The target was a universal stress protein, with this sequence: MRLDSSTFPVVKIVFDAPNEGGPEDALLLFEGLLARGQAFVLLHEKAVDESNYEHSHEERKQASIWMKKHKQALHTFVKGMIQVEPSAAKRLALKPFAVMFGKAWGYPLLVVESSDRAWALARDVLDERVSDVAHF

Its site was largely helical, a hydrophobic surface bordered by lysines and arginines. The starting design was a 67-residue minibinder: SPEESNTSAEELVEAVMDYGFEVEFLLDIGISKEEIIRNLIEIFEELGFDDSDGGVFDRIEKFVKKQ

The predicted pose of the binder on its target:
């Protein structure tokens, strides 16, 4: 997984080979984004089941440890993660995960059916028109 | 919504099972299996399903407990 900050404050999550600098480079980039002290959104334009990359248990635990360490900064600056999911059944299945993620974690998980809707939502979230929606 | 009306119990169970990595992540950040099961079952109940629909509650419970 790689972060593309070229359209900041919309930060895209891009699939790539895990050995292209690895997850550590992505976390360092993320730390740099948090250090800017500016609000941003994460945008994932691919359905999760289209990802052919599998993370090991160790990689998932490392990511969760990292997120716990940075929880306050994530809460303050990440206004949401927007996941594109074209499948209606999968969007429904994600609803309870989004609720639980929001209660335990510092930013909302938001799910939309298409990239066009994702970009429109990103602009709305950054303009604060939908900031109240973050409290599912 | 029309999308919610057209989703079958089996389609929803399969969709939940596709998110096993999300269950593992929630456990890692400290959400209990019991809370995960309750929240997943609530979406089935909102759509009017119960265990007469192919044992969906039992299937969800067993799925989460295996993680």
């Amino acid at each position: 997984m790689r972060l593309d900050s070229s359209t900041f404050p919309v930060v895209k999550i891009v699939f790539d080979a895990p050995n292209e600098g690895g997850p550590e480079d992505a976390l360092l980039l993320f730390e740099g984004l948090l250090a800017r002290g500016q609000a941003f959104v994460l945008l994932h334009e691919k359905a999760v089941d289209e990802s052919n990359y599998e993370h090991s248990h160790e990689e998932r635990k490392q990511a969760s440890i990292w997120m716990k360490k940075h929880k306050q900064a994530l809460h303050t600056f990440v206004k949401g993660m927007i996941q594109v999911e074209p499948s209606a059944a999968k969007r429904l299945a994600l609803k309870p995960f989004a609720v639980m993620f929001g209660k335990a974690w510092g930013y909302p998980l938001l799910v939309v059916e298409s990239s066009d809707r994702a970009w429109a939502l990103a602009r709305d979230v950054l303009d604060e028109r939908v900031s109240d929606v973050a409290h599912f | 919504s029309p999308e919610e009306s057209n989703t079958s119990a089996e389609e929803l169970v399969e969709a939940v099972m596709d998110y096993g990595f999300e269950v593992e992540f929630l456990l890692d950040i400290g959400i209990s299996k019991e809370e995960i099961i309750r929240n997943l079952i609530e979406i089935f109940e909102e759509l009017g399903f119960d265990d007469s629909d192919g044992g969906v509650f039992d299937r969800i419970e067993k799925f989460v407990k295996k993680q």

The binder's second helix supplied most contacts, including those with target Ala93, Phe97 and Phe101, while its third helix covered target Pro96 and Met100. Every structure and binding outcome here came from prediction, not measurement. Each candidate was made from, and compared with, the best design so far, called the reference.

## Candidate 1: T7V

After T7V, the binder was predicted to bind far more tightly. Binder Thr7, in a loop, had touched target Ala89 and Leu92; valine kept both and added Ala88. Exchanging a hydroxyl for a methyl probably suited this nonpolar patch. Binder Glu4 also gained a salt bridge with target Arg91. This candidate became the reference.

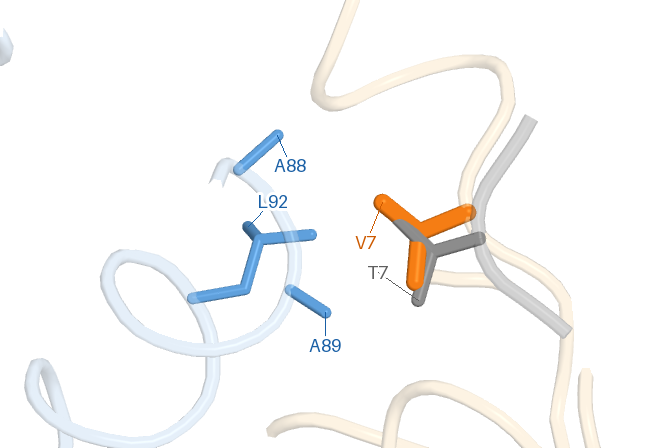
T7V beside target Ala88, Ala89 and Leu92, with the old side chain gray, the new one orange and target residues blue. Here and below, any dashes link polar atoms that lie close in one sampled model; only those that persist from model to model count as bonds in the text.

## Candidate 2: L26P and I36K

With L26P and I36K, the modelled complex was far less stable. Binder Leu26 had contacted target Phe97 and Met100, and binder Ile36 had also met Met100. The candidate could not be placed reliably, leaving its contacts unknown. Proline may have disrupted the second helix, or lysine may have brought charge into hydrophobic packing. Neither was kept.

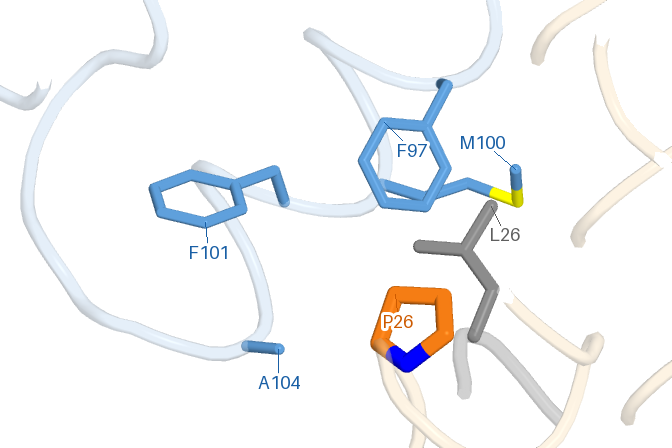
L26P with target Phe97, Met100, Phe101 and Ala104.

## Candidate 3: V23Q and E24D

The V23Q and E24D variant was expected to bind far more weakly than the reference. Binder Asp24 preserved the salt bridge with target Arg60, but Gln23 lost valine's contact with target Phe97. Binder Tyr19 also lost its packing against target Ala93 and Phe97. A polar amide beside that aromatic ring seemed the likelier cause, although neither substitution was tested alone.

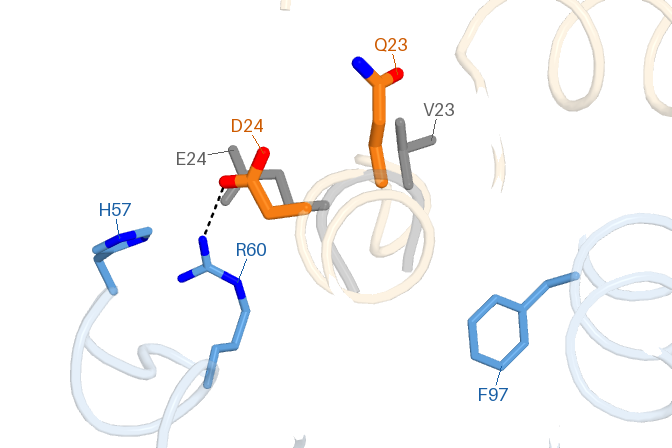
V23Q and E24D with target His57, Arg60 and Phe97.

## Candidate 4: Y19M

For Y19M, the prediction was essentially no change. On the binder's second helix, methionine retained tyrosine's packing against target Lys90, Ala93, Leu94 and Phe97, without the hydrogen bond to the Lys90 backbone. Nonpolar coverage apparently mattered more than that bond. The reference kept tyrosine.

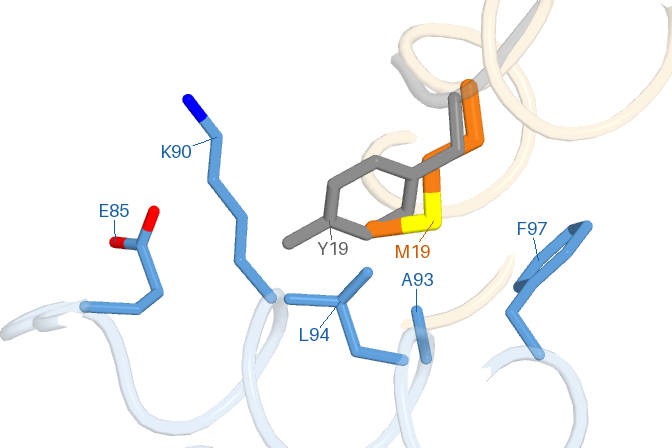
Y19M with target Lys90, Ala93, Leu94 and Phe97.

## Candidate 5: E24K and I29M

After E24K and I29M, computed binding was tighter. Binder Lys24 still touched target Arg60 but gave up the salt bridge. Binder Met29 kept isoleucine's contacts with target Lys68 and Ala104 and exchanged Trp105 for Ser64. On the third helix, binder Ile43 reached target Val99, and binder Phe44 reached target Ala93 and Pro96. Flexible methionine may have let the binder settle better, but neither substitution could be credited alone. Both joined T7V in the new reference.

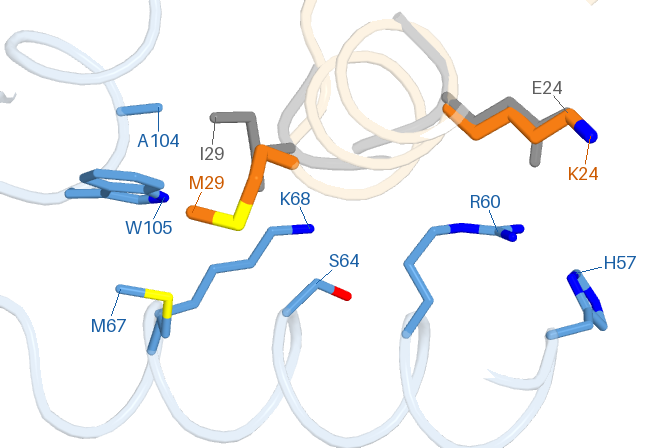
E24K and I29M with target Arg60, Ser64, Lys68, Ala104 and Trp105.

## Candidate 6: Y19F and N39Q

With Y19F and N39Q, the complex was predicted to be about as stable as before. Binder Phe19 lost the hydrogen bond to the target Lys90 backbone, kept the ring's packing and added target Val48. Binder Gln39, a longer amide, touched target Met100 as asparagine had. Neither conservative substitution was adopted.

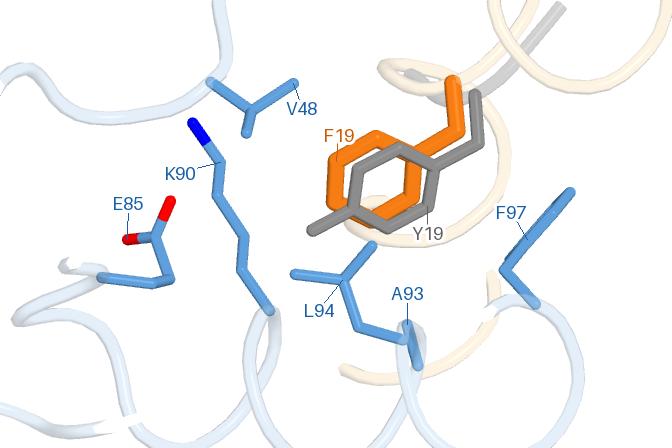
Y19F with target Val48, Lys90, Ala93, Leu94 and Phe97.

## Candidate 7: N39Q and I43L

The N39Q and I43L variant was expected to bind on par with the reference. Binder Gln39 again met target Met100, while binder Leu43 kept target Pro96 and traded Val99 for Leu92. Binder Phe44 and Phe49 lost contacts, suggesting that packing around the third helix could rearrange at little cost. The reference stood.

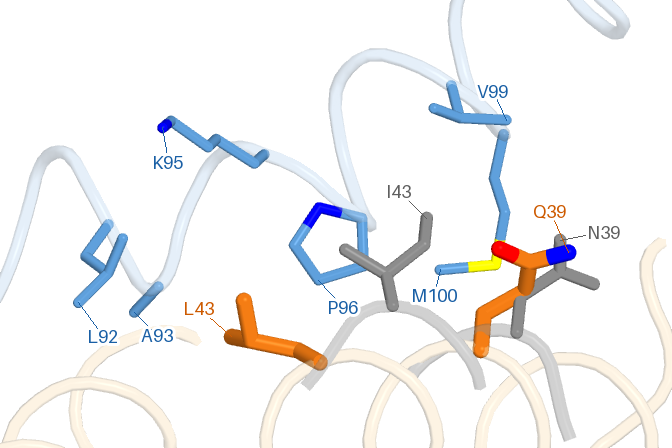
N39Q and I43L with target Leu92, Pro96, Val99 and Met100.

## Candidate 8: F21E and L40I

For F21E and L40I, the computed result was little change. Binder Phe21 had rested against target His55 and Arg60, whereas glutamate lay against the like-charged target Glu54. New hydrogen bonds from binder Asp28 to target His57 and Ser64 may have offset any repulsion. Binder Ile40 preserved leucine's contacts with target Pro96 and Phe97. Neither was retained.

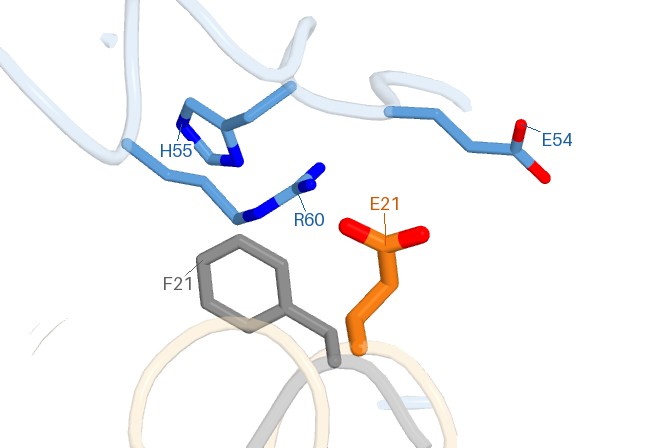
F21E with target Glu54, His55 and Arg60.

## Candidate 9: E4W and L12H

After E4W and L12H, the binder was predicted to bind more loosely. On its first helix, Trp4 touched target Ala88, Arg91 and Leu92 but could not replace glutamate's salt bridges with Arg91 and Lys95. Binder His12, more polar than leucine, kept target Leu92 and lost Ala93. Lost charge pairing, poorer hydrophobic packing or both could explain the decline.

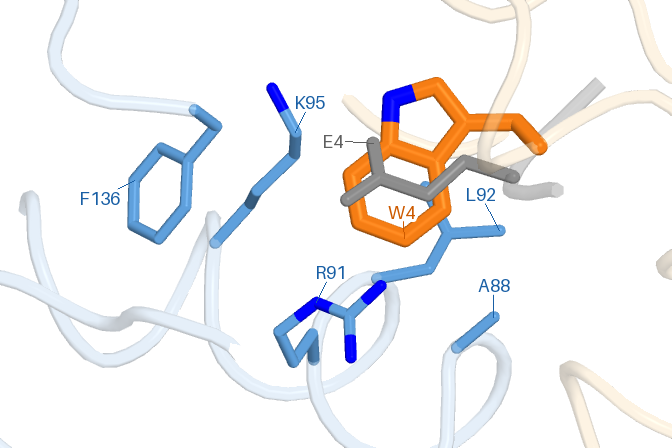
E4W with target Ala88, Arg91, Leu92 and Lys95.

## Candidate 10: F21E and L47E

With F21E and L47E, the modelled complex remained about as stable. Binder Glu21 formed a salt bridge with target Arg60 but sat near target Glu54. Binder Glu47, on the third helix, kept leucine's contact with target Leu92 and paired with Lys95. Such bridges may barely repay the cost of removing water from their charges. The reference was unchanged.

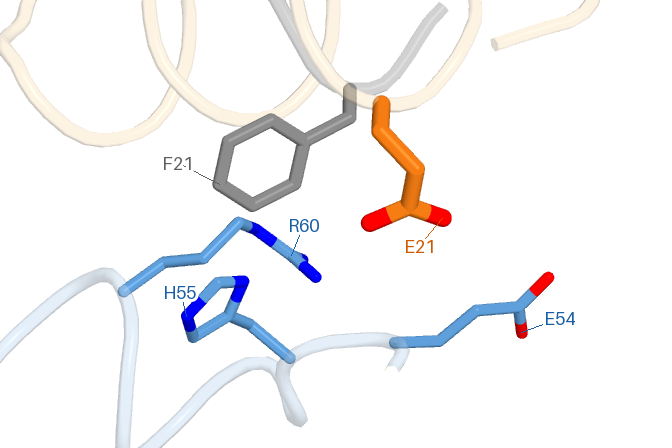
F21E beside target Glu54, His55 and Arg60.

## Candidate 11: M29Y and I31L

The M29Y and I31L variant was expected to roughly match the reference. Binder Tyr29 kept methionine's contacts with target Ser64, Lys68 and Ala104, adding hydrogen bonds to the last two. In the following binder loop, Leu31 settled against target Met100, which isoleucine had only grazed. The contacts did not explain the lack of improvement, and neither substitution was kept.

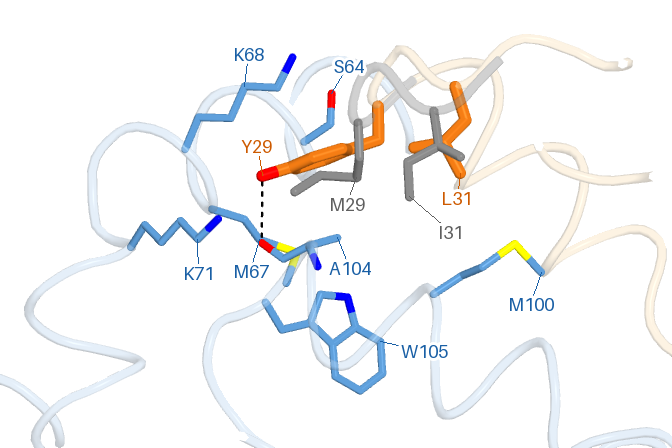
M29Y and I31L with target Ser64, Lys68, Met100 and Ala104.

## Candidate 12: S8T

For S8T, predicted binding was about the same. Neither serine nor threonine at this binder loop position engaged the target consistently, so the extra methyl probably had nothing to cover. Serine stayed.

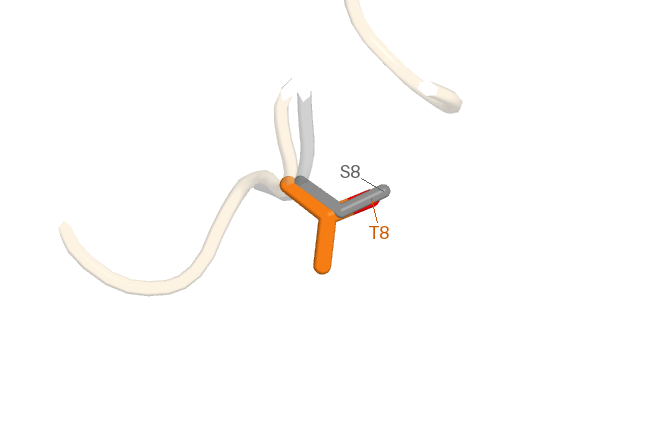
S8T, with no target residue close enough to draw.

## Candidate 13: E4I and I43L

After E4I and I43L, the binder was predicted to bind much as before. Binder Ile4 touched only target Leu92, losing Ala88 and both salt bridges, while binder Leu43 again traded target Val99 for Leu92. The bridges thus appeared dispensable here, pointing to tryptophan's bulk or L12H as the likelier problem in candidate 9. The reference stood.

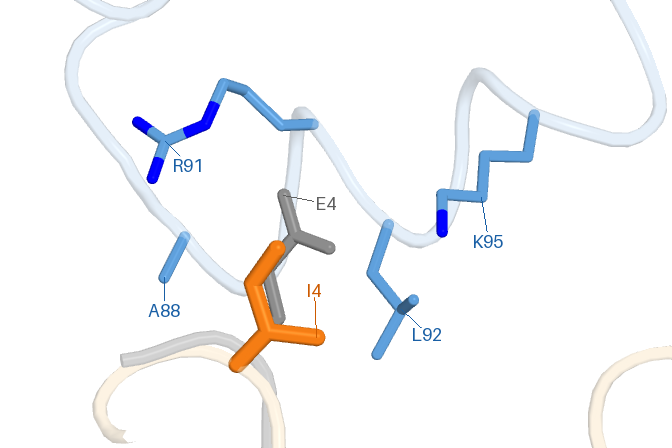
E4I with target Ala88, Arg91, Leu92 and Lys95.

## Candidate 14: Y19F

With Y19F alone, the computed stability of the complex was essentially unchanged. Binder Phe19 kept tyrosine's packing and added target Val48. As with methionine, losing the hydrogen bond to the target Lys90 backbone seemed to cost little. Tyrosine was retained.

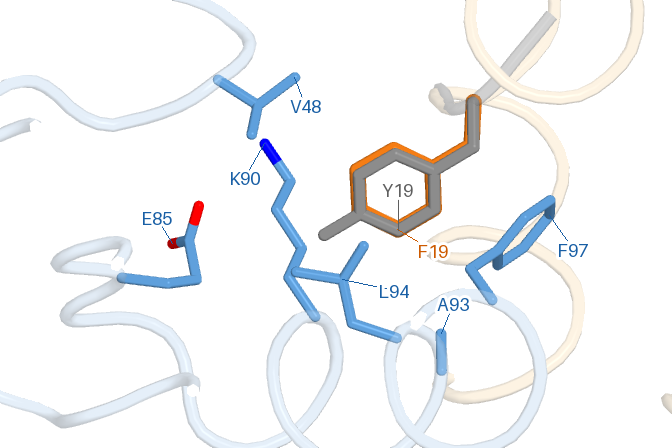
Y19F beside target Val48, Lys90, Ala93, Leu94 and Phe97.

## Candidate 15: F63W

The F63W variant was expected to bind on par with the reference. Neither ring, on the binder's fourth helix, made a lasting target contact, which probably explained the tolerance. The substitution was not adopted.

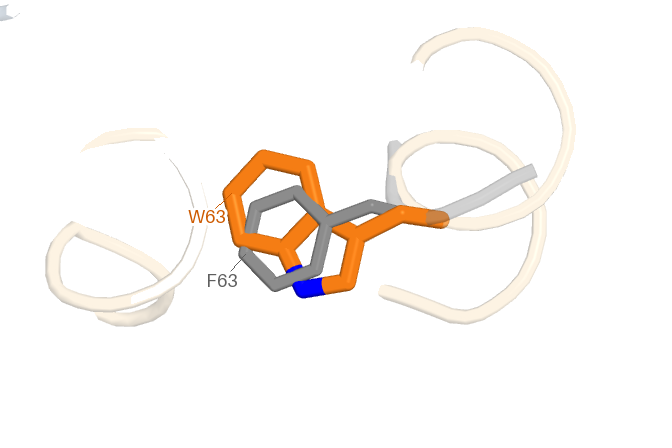
F63W, with no target residue near enough to show.

## Candidate 16: F21E

For F21E alone, the prediction was little change. Binder Glu21 replaced phenylalanine's packing against target His55 and Arg60 with a hydrogen bond to the His55 backbone and contact with the like-charged Glu54. Binder Phe25 picked up target His55 while losing Ala63 and Met67. Gains and losses apparently balanced, and phenylalanine stayed.

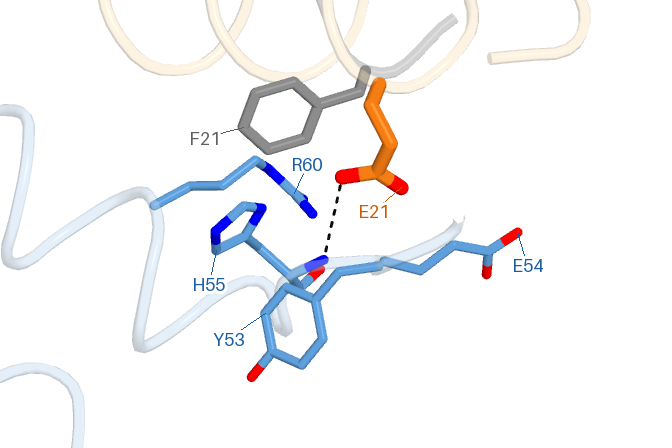
F21E with target Tyr53, Glu54, His55 and Arg60.

## Candidate 17: L26F and N39Y

After L26F and N39Y, modelled binding was looser. Binder Phe26 kept leucine's contacts with target Phe97, Met100 and Phe101 and added Ala104. Binder Tyr39 kept target Met100, added Val99 and hydrogen-bonded to Lys103. However, binder Glu22 and Phe25 lost target Phe101, and binder Leu47 lost target Leu92. One or both larger rings may have displaced other packing.

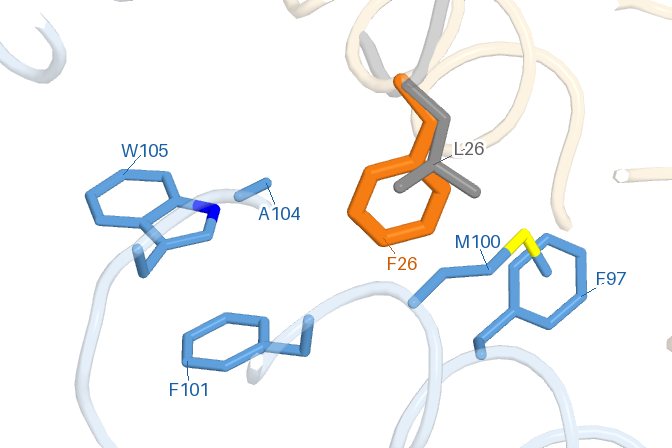
L26F with target Phe97, Met100, Phe101 and Ala104.

## The best design and the target's preferences

Candidate 5, carrying T7V, E24K and I29M, was best overall, with a confidently modelled interface and far better predicted binding than the start. Its sequence was: SPEESNVSAEELVEAVMDYGFEVKFLLDMGISKEEIIRNLIEIFEELGFDDSDGGVFDRIEKFVKKQ

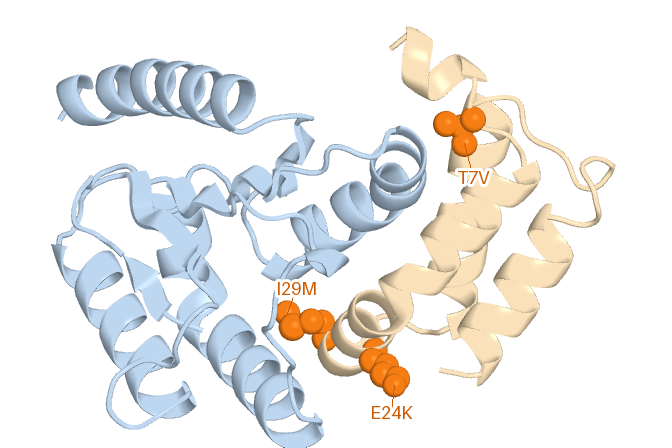
The final complex, with the target pale blue, the binder pale orange and the substituted side chains as orange spheres.

The predictions favored a hydrophobic binder face along the target helix from Ala88 to Ala104. The clearest gain came from valine at binder position 7, against target Ala88, Ala89 and Leu92. Binder Leu12, Val23, Leu26 and Ile36 continued this face toward target Phe97 and Met100. Binder position 19 accepted tyrosine, phenylalanine or methionine, and positions 40 and 43 accepted leucine or isoleucine. Across the site, binder Phe25 covered target Ala63, Met67 and Phe101, and binder Lys24 and Met29 were favored as a pair.

The predictions disfavored candidates that put polar or charged residues at binder positions 12, 23 or 36, proline at 26, or aromatic rings at both 26 and 39, although all this evidence came from paired substitutions. Extra salt bridges and hydrogen bonds brought no clear benefit. Well-fitting nonpolar side chains on intact helices appeared to matter most.